Researcher: The target is the transcriptional regulator MraZ from Actinomycetota: MFLGEAEHSLDAKGRVILPVKYRDQLKEGAYIVKGKGGCLFIYASEEFEGVARQVRDQSRRGETELQAARTFFAGAEPITPDKQGRVAIPQHLRTYADLDRDVVVAGVFSRIEVWDRQRWRERDQRGDQSLTESSNLPEFGI

The starting antibody Fv, with VH and VL each numbered sequentially, is: VH: EVQLVESGGGLVQPGGSLRLSCAASGFLLLLYRIHWVRQAPGKGLEWVAVINSLRDGIAYADSVKGRFTISADTSKNTAYLQMNSLRAEDTAVYYCARTRTPDQNVLAYWGQGTLVTVSS VL: DIQMTQSPSSLSASVGDRVTITCRASQDIDDELAWYQQKPGKAPKLLIYSADELQSGVPSRFSGSGSGTDFTLTISSLQPEDFATYYCQQAYSIPITFGQGTKVEIK

Backbone model:
């Protein structure tokens, strides 16, 4: 389970340091994929297995679903944090997510998301507004 | 639990063929690299081949290139080693192994091995 | 291809001894070295990965060290179940390659 967010920078080789609290969960490998909304998703390998099964099952429904599955798997890259906790983000994924130097690494339950910092701030602002405007949110046992 | 089970070994004449199977359970074979490693009687470990099903990545040891073909059927979660033009020096126990992580070549999970004997 | 050379080829030791096995790569492999234990009639078992990281379930008397070209496996206090053959393996590039093995025998 991944929670919280941190601002980081990509180095010249396209590597980003992961928060220490995420590293043990990725020690046995992870996958980085294109995420909806123009970010990247990082899954621990065990979690990605479930996602991959779902995508494969949906590919059997028709041609549209098959083509989406091909795009999903073609974009997936295996990664493992190095001893310093860094992961190298492939160039084609940095291009997809429009990543430059400044990024946000955010925990979202079953996955980590990597965003361009400016695009994250714009999205975060919209999320806060949605939460504030909903008077019918379920009662939380916080 | 991660398991690998080899099958298909046996006695074959020189120049013959065998197909080995590596049935995987407890993980999706599609997502990991599968290696074949062999061990001749009383000898050390020799790498044979690797398949990375997600990327269609395949490589072979020079000693088997052109004679052996590694493949996978991801719908059956099974890898294969087709061995053609077998020679006496191919006599070995053949292991399949899965990597520890999807992106590295450290072999954390091994099958029990299957014996291939090539003799006249 | 990267050649891996183990030393010694065999050794005799008593229960409780400290045992050291070395492995040399023909070129710099950073820390991408693994150690395996193999008992007769069994598949190899991973002990150490990334030169010095202990695989889950492996006793702490096993340790690894080194980087670049020179690597060491140490058993701090040899136990009866540790009499086996040990292999190093570089994971740096394909083809992956193994050392020739070191047989650890009871004295």
């Amino acid at each position: 389970m991944f929670l919280g967010e941190a601002e980081h920078s990509l180095d010249a080789k396209g590597r980003v340091i992961l928060p220490v609290k995420y590293r043990d969960q990725l020690k046995e490998g992870a996958y980085i994929v294109k995420g909806k909304g123009g970010c990247l998703f990082i899954y621990a390998s065990e979690e990605f297995e479930g996602v991959a099964r779902q995508v494969r099952d949906q590919s059997r429904r028709g041609e549209t679903e098959l083509q989406a599955a091909r795009t999903f798997f073609a974009g997936a890259e295996p990664i493992t944090p190095d001893k310093q906790g860094r992961v190298a983000i492939p160039q084609h994924l940095r291009t997809y997510a429009d990543l430059d130097r400044d990024v946000v690494v955010a925990g979202v339950f079953s996955r980590i998301e990597v965003w361009d910092r400016q695009r994250w701030r714009e999205r975060d602002q919209r999320g806060d507004q949605s939460l504030t405007e909903s008077s019918n949110l379920p009662e939380f046992g916080i | 639990e991660v398991q690998l089970v080899e099958s298909g070994g046996g006695l074959v004449q020189p120049g013959g063929s065998l197909r080995l199977s590596c049935a995987a359970s407890g993980f999706l074979l599609l997502l990991y690299r599968i290696h074949w490693v062999r061990q001749a009687p009383g000898k050390g470990l020799e790498w044979v081949a690797v398949i990375n099903s997600l990327r269609d990545g395949i490589a072979y040891a020079d000693s088997v290139k052109g004679r052996f073909t590694i493949s996978a059927d991801t719908s059956k979660n099974t890898a294969y080693l087709q061995m053609n033009s077998l020679r006496a020096e191919d006599t070995a126990v053949y292991y399949c192994a899965r990597t520890r992580t999807p992106d590295q070549n450290v072999l954390a999970y091994w099958g029990q091995g299957t014996l291939v004997t090539v003799s006249s | 291809d990267i050649q891996m050379t183990q030393s010694p080829s065999s050794l005799s030791a008593s229960v409780g001894d400290r045992v050291t096995i070395t492995c040399r790569a023909s070129q710099d492999i950073d820390d991408e070295l693994a150690w395996y234990q193999q008992k007769p009639g069994k598949a190899p078992k991973l002990l150490i990965y990334s030169a010095d990281e202990l695989q889950s379930g492996v006793p702490s008397r096993f340790s690894g060290s080194g980087s670049g070209t020179d690597f060491t496996l140490t058993i701090s206090s040899l136990q009866p179940e540790d009499f086996a053959t040990y292999y190093c393996q570089q994971a740096y590039s394909i083809p992956i390659t193994f050392g020739q093995g070191t047989k650890v025998e009871i004295k």

Modeller: All structures and outcomes here are computed predictions, with no binding measurements behind them.

Researcher: What do VH T101L and D103E do?

Modeller: They are computed to be strongly unfavorable. Originally, VH T101 rests against target E28 and G29, while VH D103 lies on P78 and I79 and hydrogen-bonds to T80. The candidate cannot be placed reliably, so the starting design remains the reference.

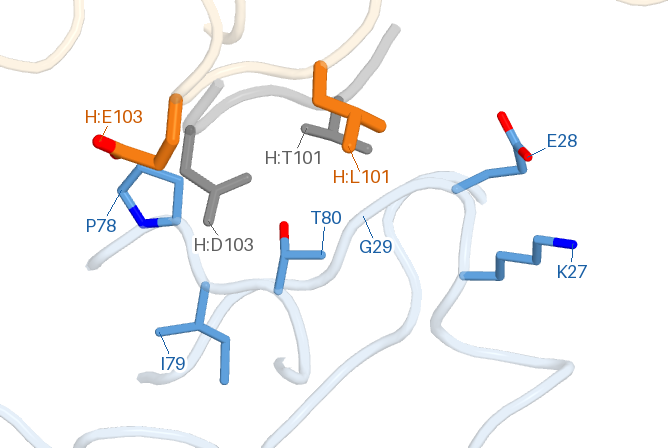
VH T101L and D103E near target E28, G29 and T80, with old side chains gray, new ones orange and target residues blue. In every panel, a dashed line is a polar contact in that particular model; the text follows the consensus of the predictions, so the two can differ.

Researcher: And VH L31F with R100K?

Modeller: That is a far poorer predicted binder. VH L31 normally nestles among target Y31, F48, E49 and A52, and VH R100 hydrogen-bonds to the target K27 backbone. Phenylalanine may crowd its site, or lysine may lack arginine's reach, but no dependable pose settles it.

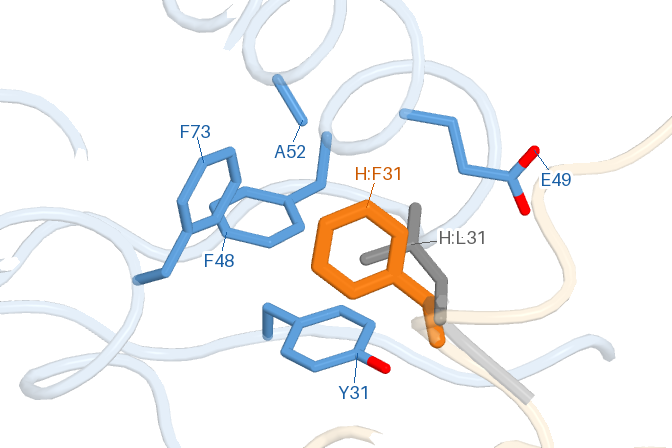
VH L31F with target Y31, F48, E49 and A52.

Researcher: What about VH L28F and L31G?

Modeller: The modelled interface deteriorates sharply, leaving the placement uncertain. In the reference, VH L28 leans on target E49 and R53. A rigid ring may fit badly there, and glycine strips away the nonpolar side chain of VH L31.

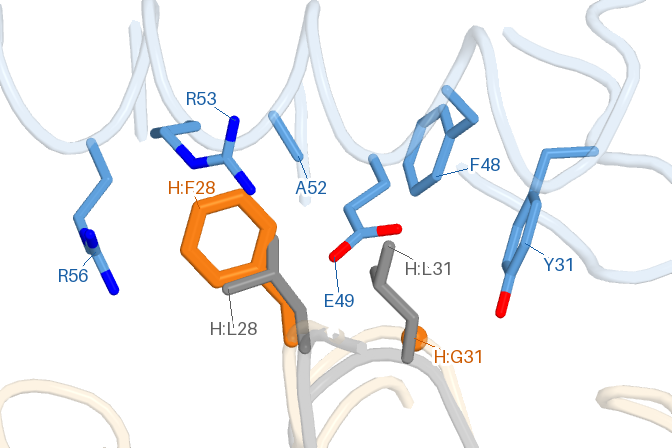
VH L28F and L31G near target Y31, E49 and R53.

Researcher: VH L28M with Q104K?

Modeller: This pair is expected to enhance affinity and becomes the reference. VH M28 keeps leucine's contacts, including a backbone hydrogen bond to target E49, and also reaches A52 and R56. VH K104 loses glutamine's glancing contact with target T80. Flexible methionine plausibly follows the target helix better, though neither substitution is isolated.

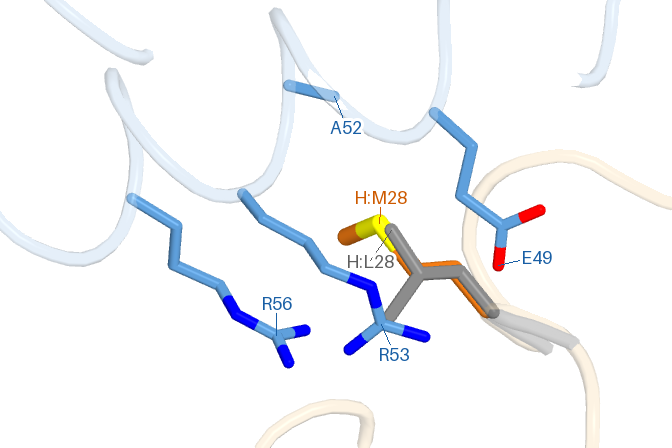
VH L28M beside target E49, A52, R53 and R56.

Researcher: How do VH R100D and P102I fare?

Modeller: The modelled interaction gets much weaker, with no trustworthy pose. In the reference, VH R100 also forms a salt bridge with target E28, and VH P102 sits against target Y31. Aspartate could repel E28, while losing proline could loosen CDR-H3.

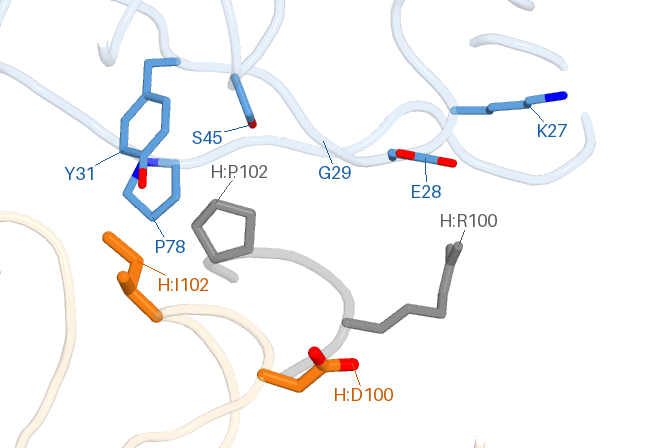
VH R100D and P102I near target K27, E28 and Y31.

Researcher: What happens with VL D31Q and Y49F?

Modeller: Predicted affinity is essentially unchanged, so the reference stays. VL D31's salt bridge to target K83 becomes a hydrogen bond from glutamine, and framework position VL 49 loses a faint contact with target K27. A neutral polar partner seems adequate for K83.

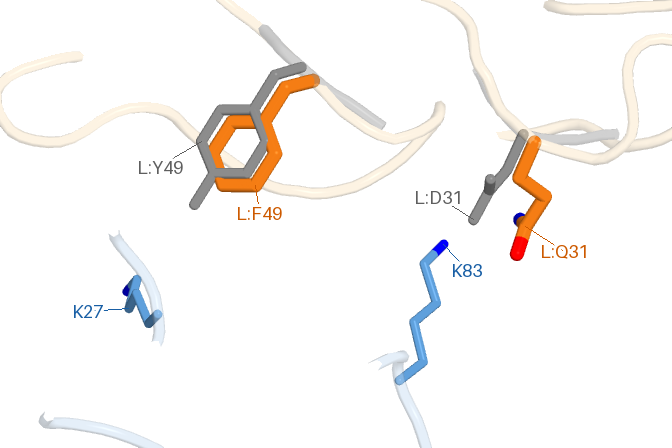
VL D31Q and Y49F with target K27 and K83.

Researcher: And VH L30Y with T101D?

Modeller: They are expected to reduce affinity greatly, and the new contacts are uncertain. VH L30 touches target F73 in the reference. Tyrosine may be too bulky there, or aspartate at VH 101 may sit poorly beside the negative target E28.

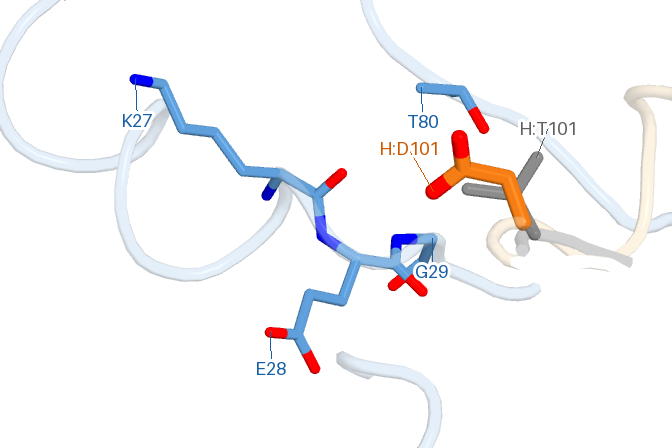
VH T101D near target K27, E28, G29 and T80.

Researcher: What does VH R100W do alone?

Modeller: It makes a much poorer predicted binder, without a reliable pose. Tryptophan cannot replace arginine's salt bridge to target E28 and may miss the K27 backbone, suggesting this site suits a long, positive hydrogen-bond donor.

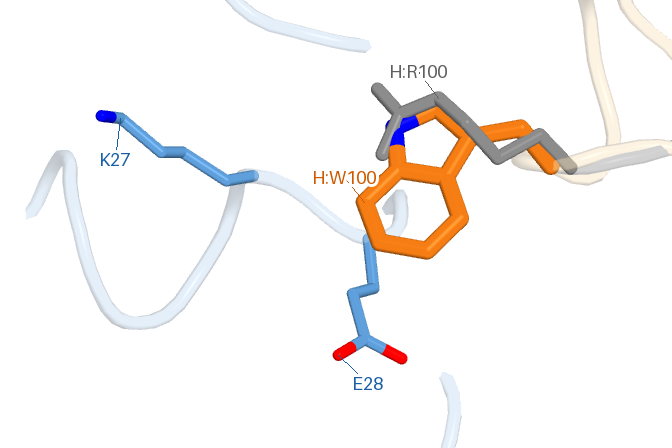
VH R100W beside target K27 and E28.

Researcher: VH L54F together with VL Y49E?

Modeller: The combination is computed to be highly unfavorable. VH L54 ordinarily fits against target Y31 and F73, whereas VL Y49 only grazes target K27. Crowding by phenylalanine or the new framework charge could be responsible; the geometry is too uncertain to tell.

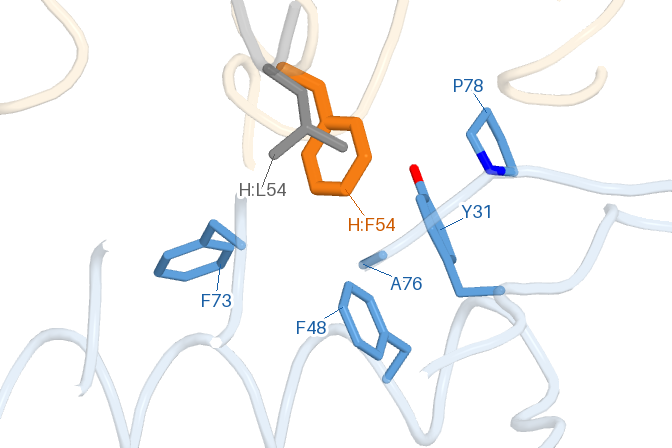
VH L54F near target Y31, F48 and F73.

Researcher: What about VH L30V and L54V?

Modeller: The modelled interaction holds about level, and neither is carried forward. Both valines fall short of target F73, although VH V54 still meets target Y31. VH R55 also loses its hydrogen bond to the target A76 backbone. Those lost contacts appear dispensable here.

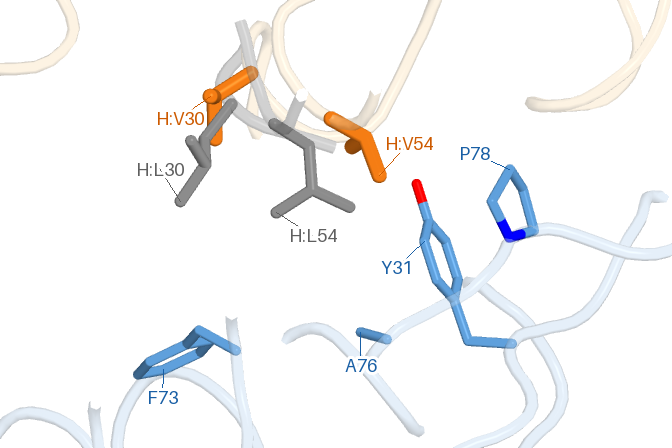
VH L30V and L54V with target Y31, F73 and A76.

Researcher: And VH T101N?

Modeller: The modelled interface improves, making this the reference. Asparagine preserves the packing against target E28 and G29 and adds hydrogen bonds to T80 and the K27 backbone. VH K104 now touches target T80 too. A neutral amide seems suited to bridging these loops, since it donates hydrogen bonds that the leucine and aspartate side chains cannot.

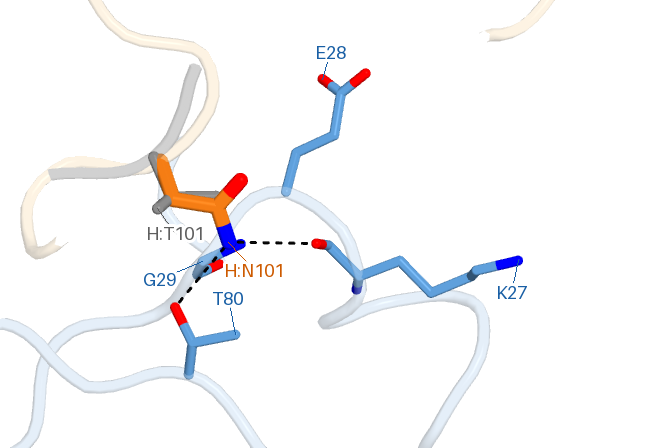
VH T101N among target K27, E28, G29 and T80.

Researcher: How about VH L31G with VL D31S?

Modeller: Together they are expected to reduce affinity substantially. VH G31 retains the backbone hydrogen bond to target Y31 but loses the packing against Y31, F48 and E49. VL S31 merely brushes target K83, giving up the salt bridge. The earlier tolerance of VL D31Q points toward the missing leucine, without proving it.

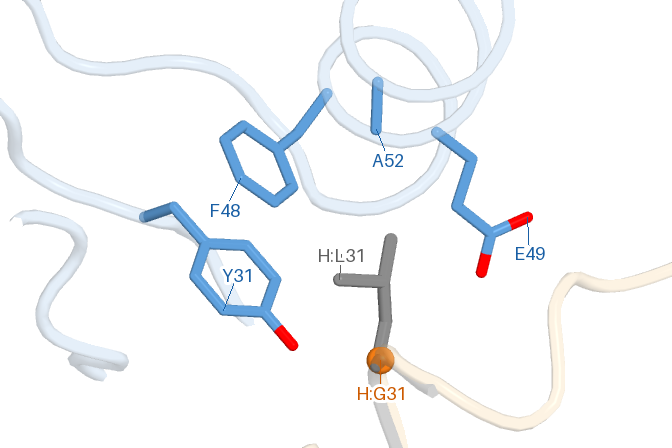
VH L31G with target Y31, F48, E49 and A52.

Researcher: VH R55Y and D103Q?

Modeller: The modelled interface deteriorates severely, and no clear pose emerges. In the reference, VH R55 pairs with target E77 and hydrogen-bonds to the A76 backbone, while VH D103 bonds to target T80's backbone and side chain. Tyrosine removes the positive charge, and glutamine, like glutamate earlier, may be too long.

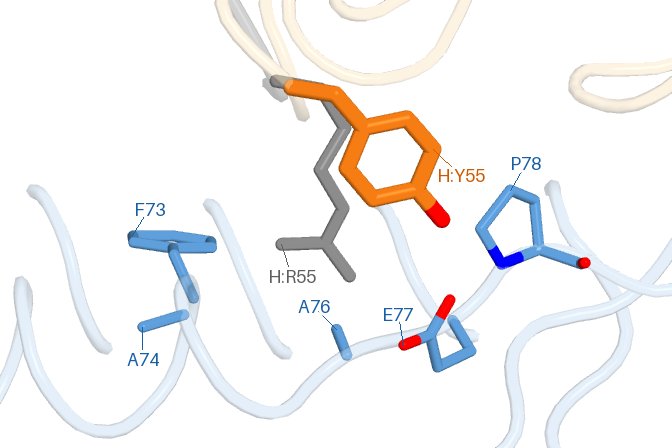
VH R55Y, laid onto the reference pose, near target A76 and E77.

Researcher: What comes of VH L30Y with R100Q?

Modeller: This candidate is a poorer predicted binder. VH Y30 loses leucine's contact with target F73, and VH Q100 only skims target E28, dropping the bond to the K27 backbone. A new hydrogen bond from VH Y109 to target E28 apparently does not compensate.

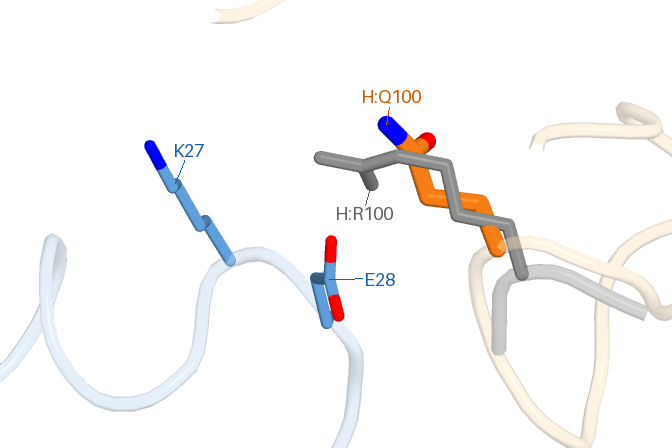
VH R100Q beside target K27 and E28.

Researcher: And VH R33P with D56G?

Modeller: The modelled interaction gets stronger, and both enter the reference. Neither position consistently touches the target before or after, but VH P102 gains packing against target P78, and VH D103 against T80. Proline and glycine might reshape the binder's loops; direct contacts do not explain the result.

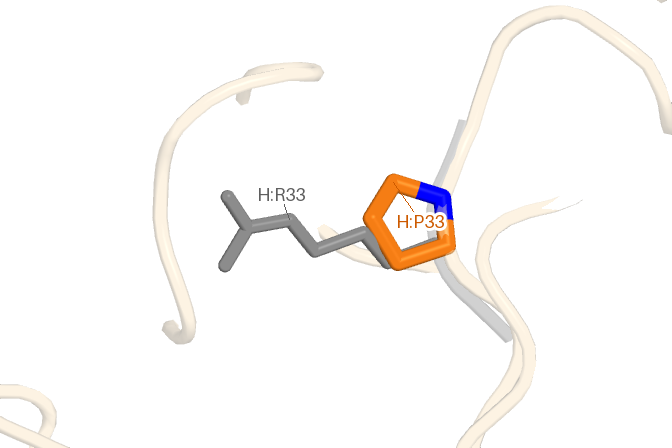
VH R33P, with no target residue close enough to draw.

Researcher: Which design is best overall?

Modeller: The one carrying VH L28M, R33P, D56G, T101N and Q104K is a far better predicted binder than the start, with a confidently modelled interface: VH: EVQLVESGGGLVQPGGSLRLSCAASGFMLLLYPIHWVRQAPGKGLEWVAVINSLRGGIAYADSVKGRFTISADTSKNTAYLQMNSLRAEDTAVYYCARTRNPDKNVLAYWGQGTLVTVSS VL: DIQMTQSPSSLSASVGDRVTITCRASQDIDDELAWYQQKPGKAPKLLIYSADELQSGVPSRFSGSGSGTDFTLTISSLQPEDFATYYCQQAYSIPITFGQGTKVEIK

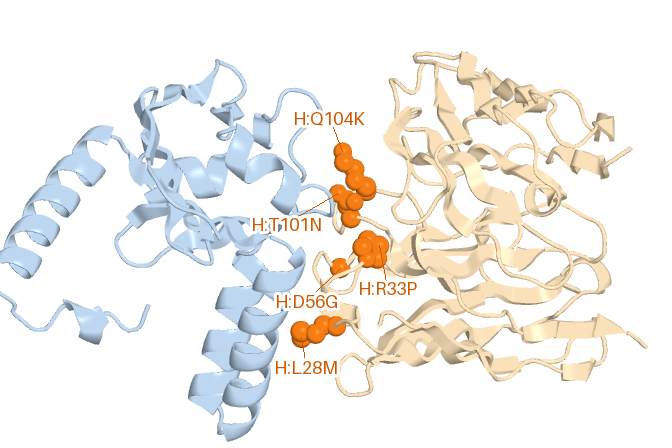
The final complex, with the target pale blue, the binder pale orange and side chains that differ from the start as orange spheres.

Researcher: What does this target want from a binder?

Modeller: The predictions favor nonaromatic, hydrophobic side chains on one side: methionine at VH 28 along the target helix from E49 to R56, leucine at VH 31 against target Y31 and F48, and leucine or valine at VH 30 and 54.

Elsewhere they favor matched polar groups: VH R100 at target K27 and E28, VH N101 bridging K27 and T80, and VH D103 at T80, with VH P102 between them resting on target Y31 and P78. VH R55 complements target E77, and VL D31, S50 and D52 surround target K83, with glutamine tolerated at VL 31.

They disfavor candidates that put aromatic rings at these VH contacts, glycine at VH 31, leucine or aspartate at VH 101, longer side chains at VH 103, or replacements at VH R100. Of those substitutions, only VH R100W is assessed alone, so the other warnings are inferences from pairs.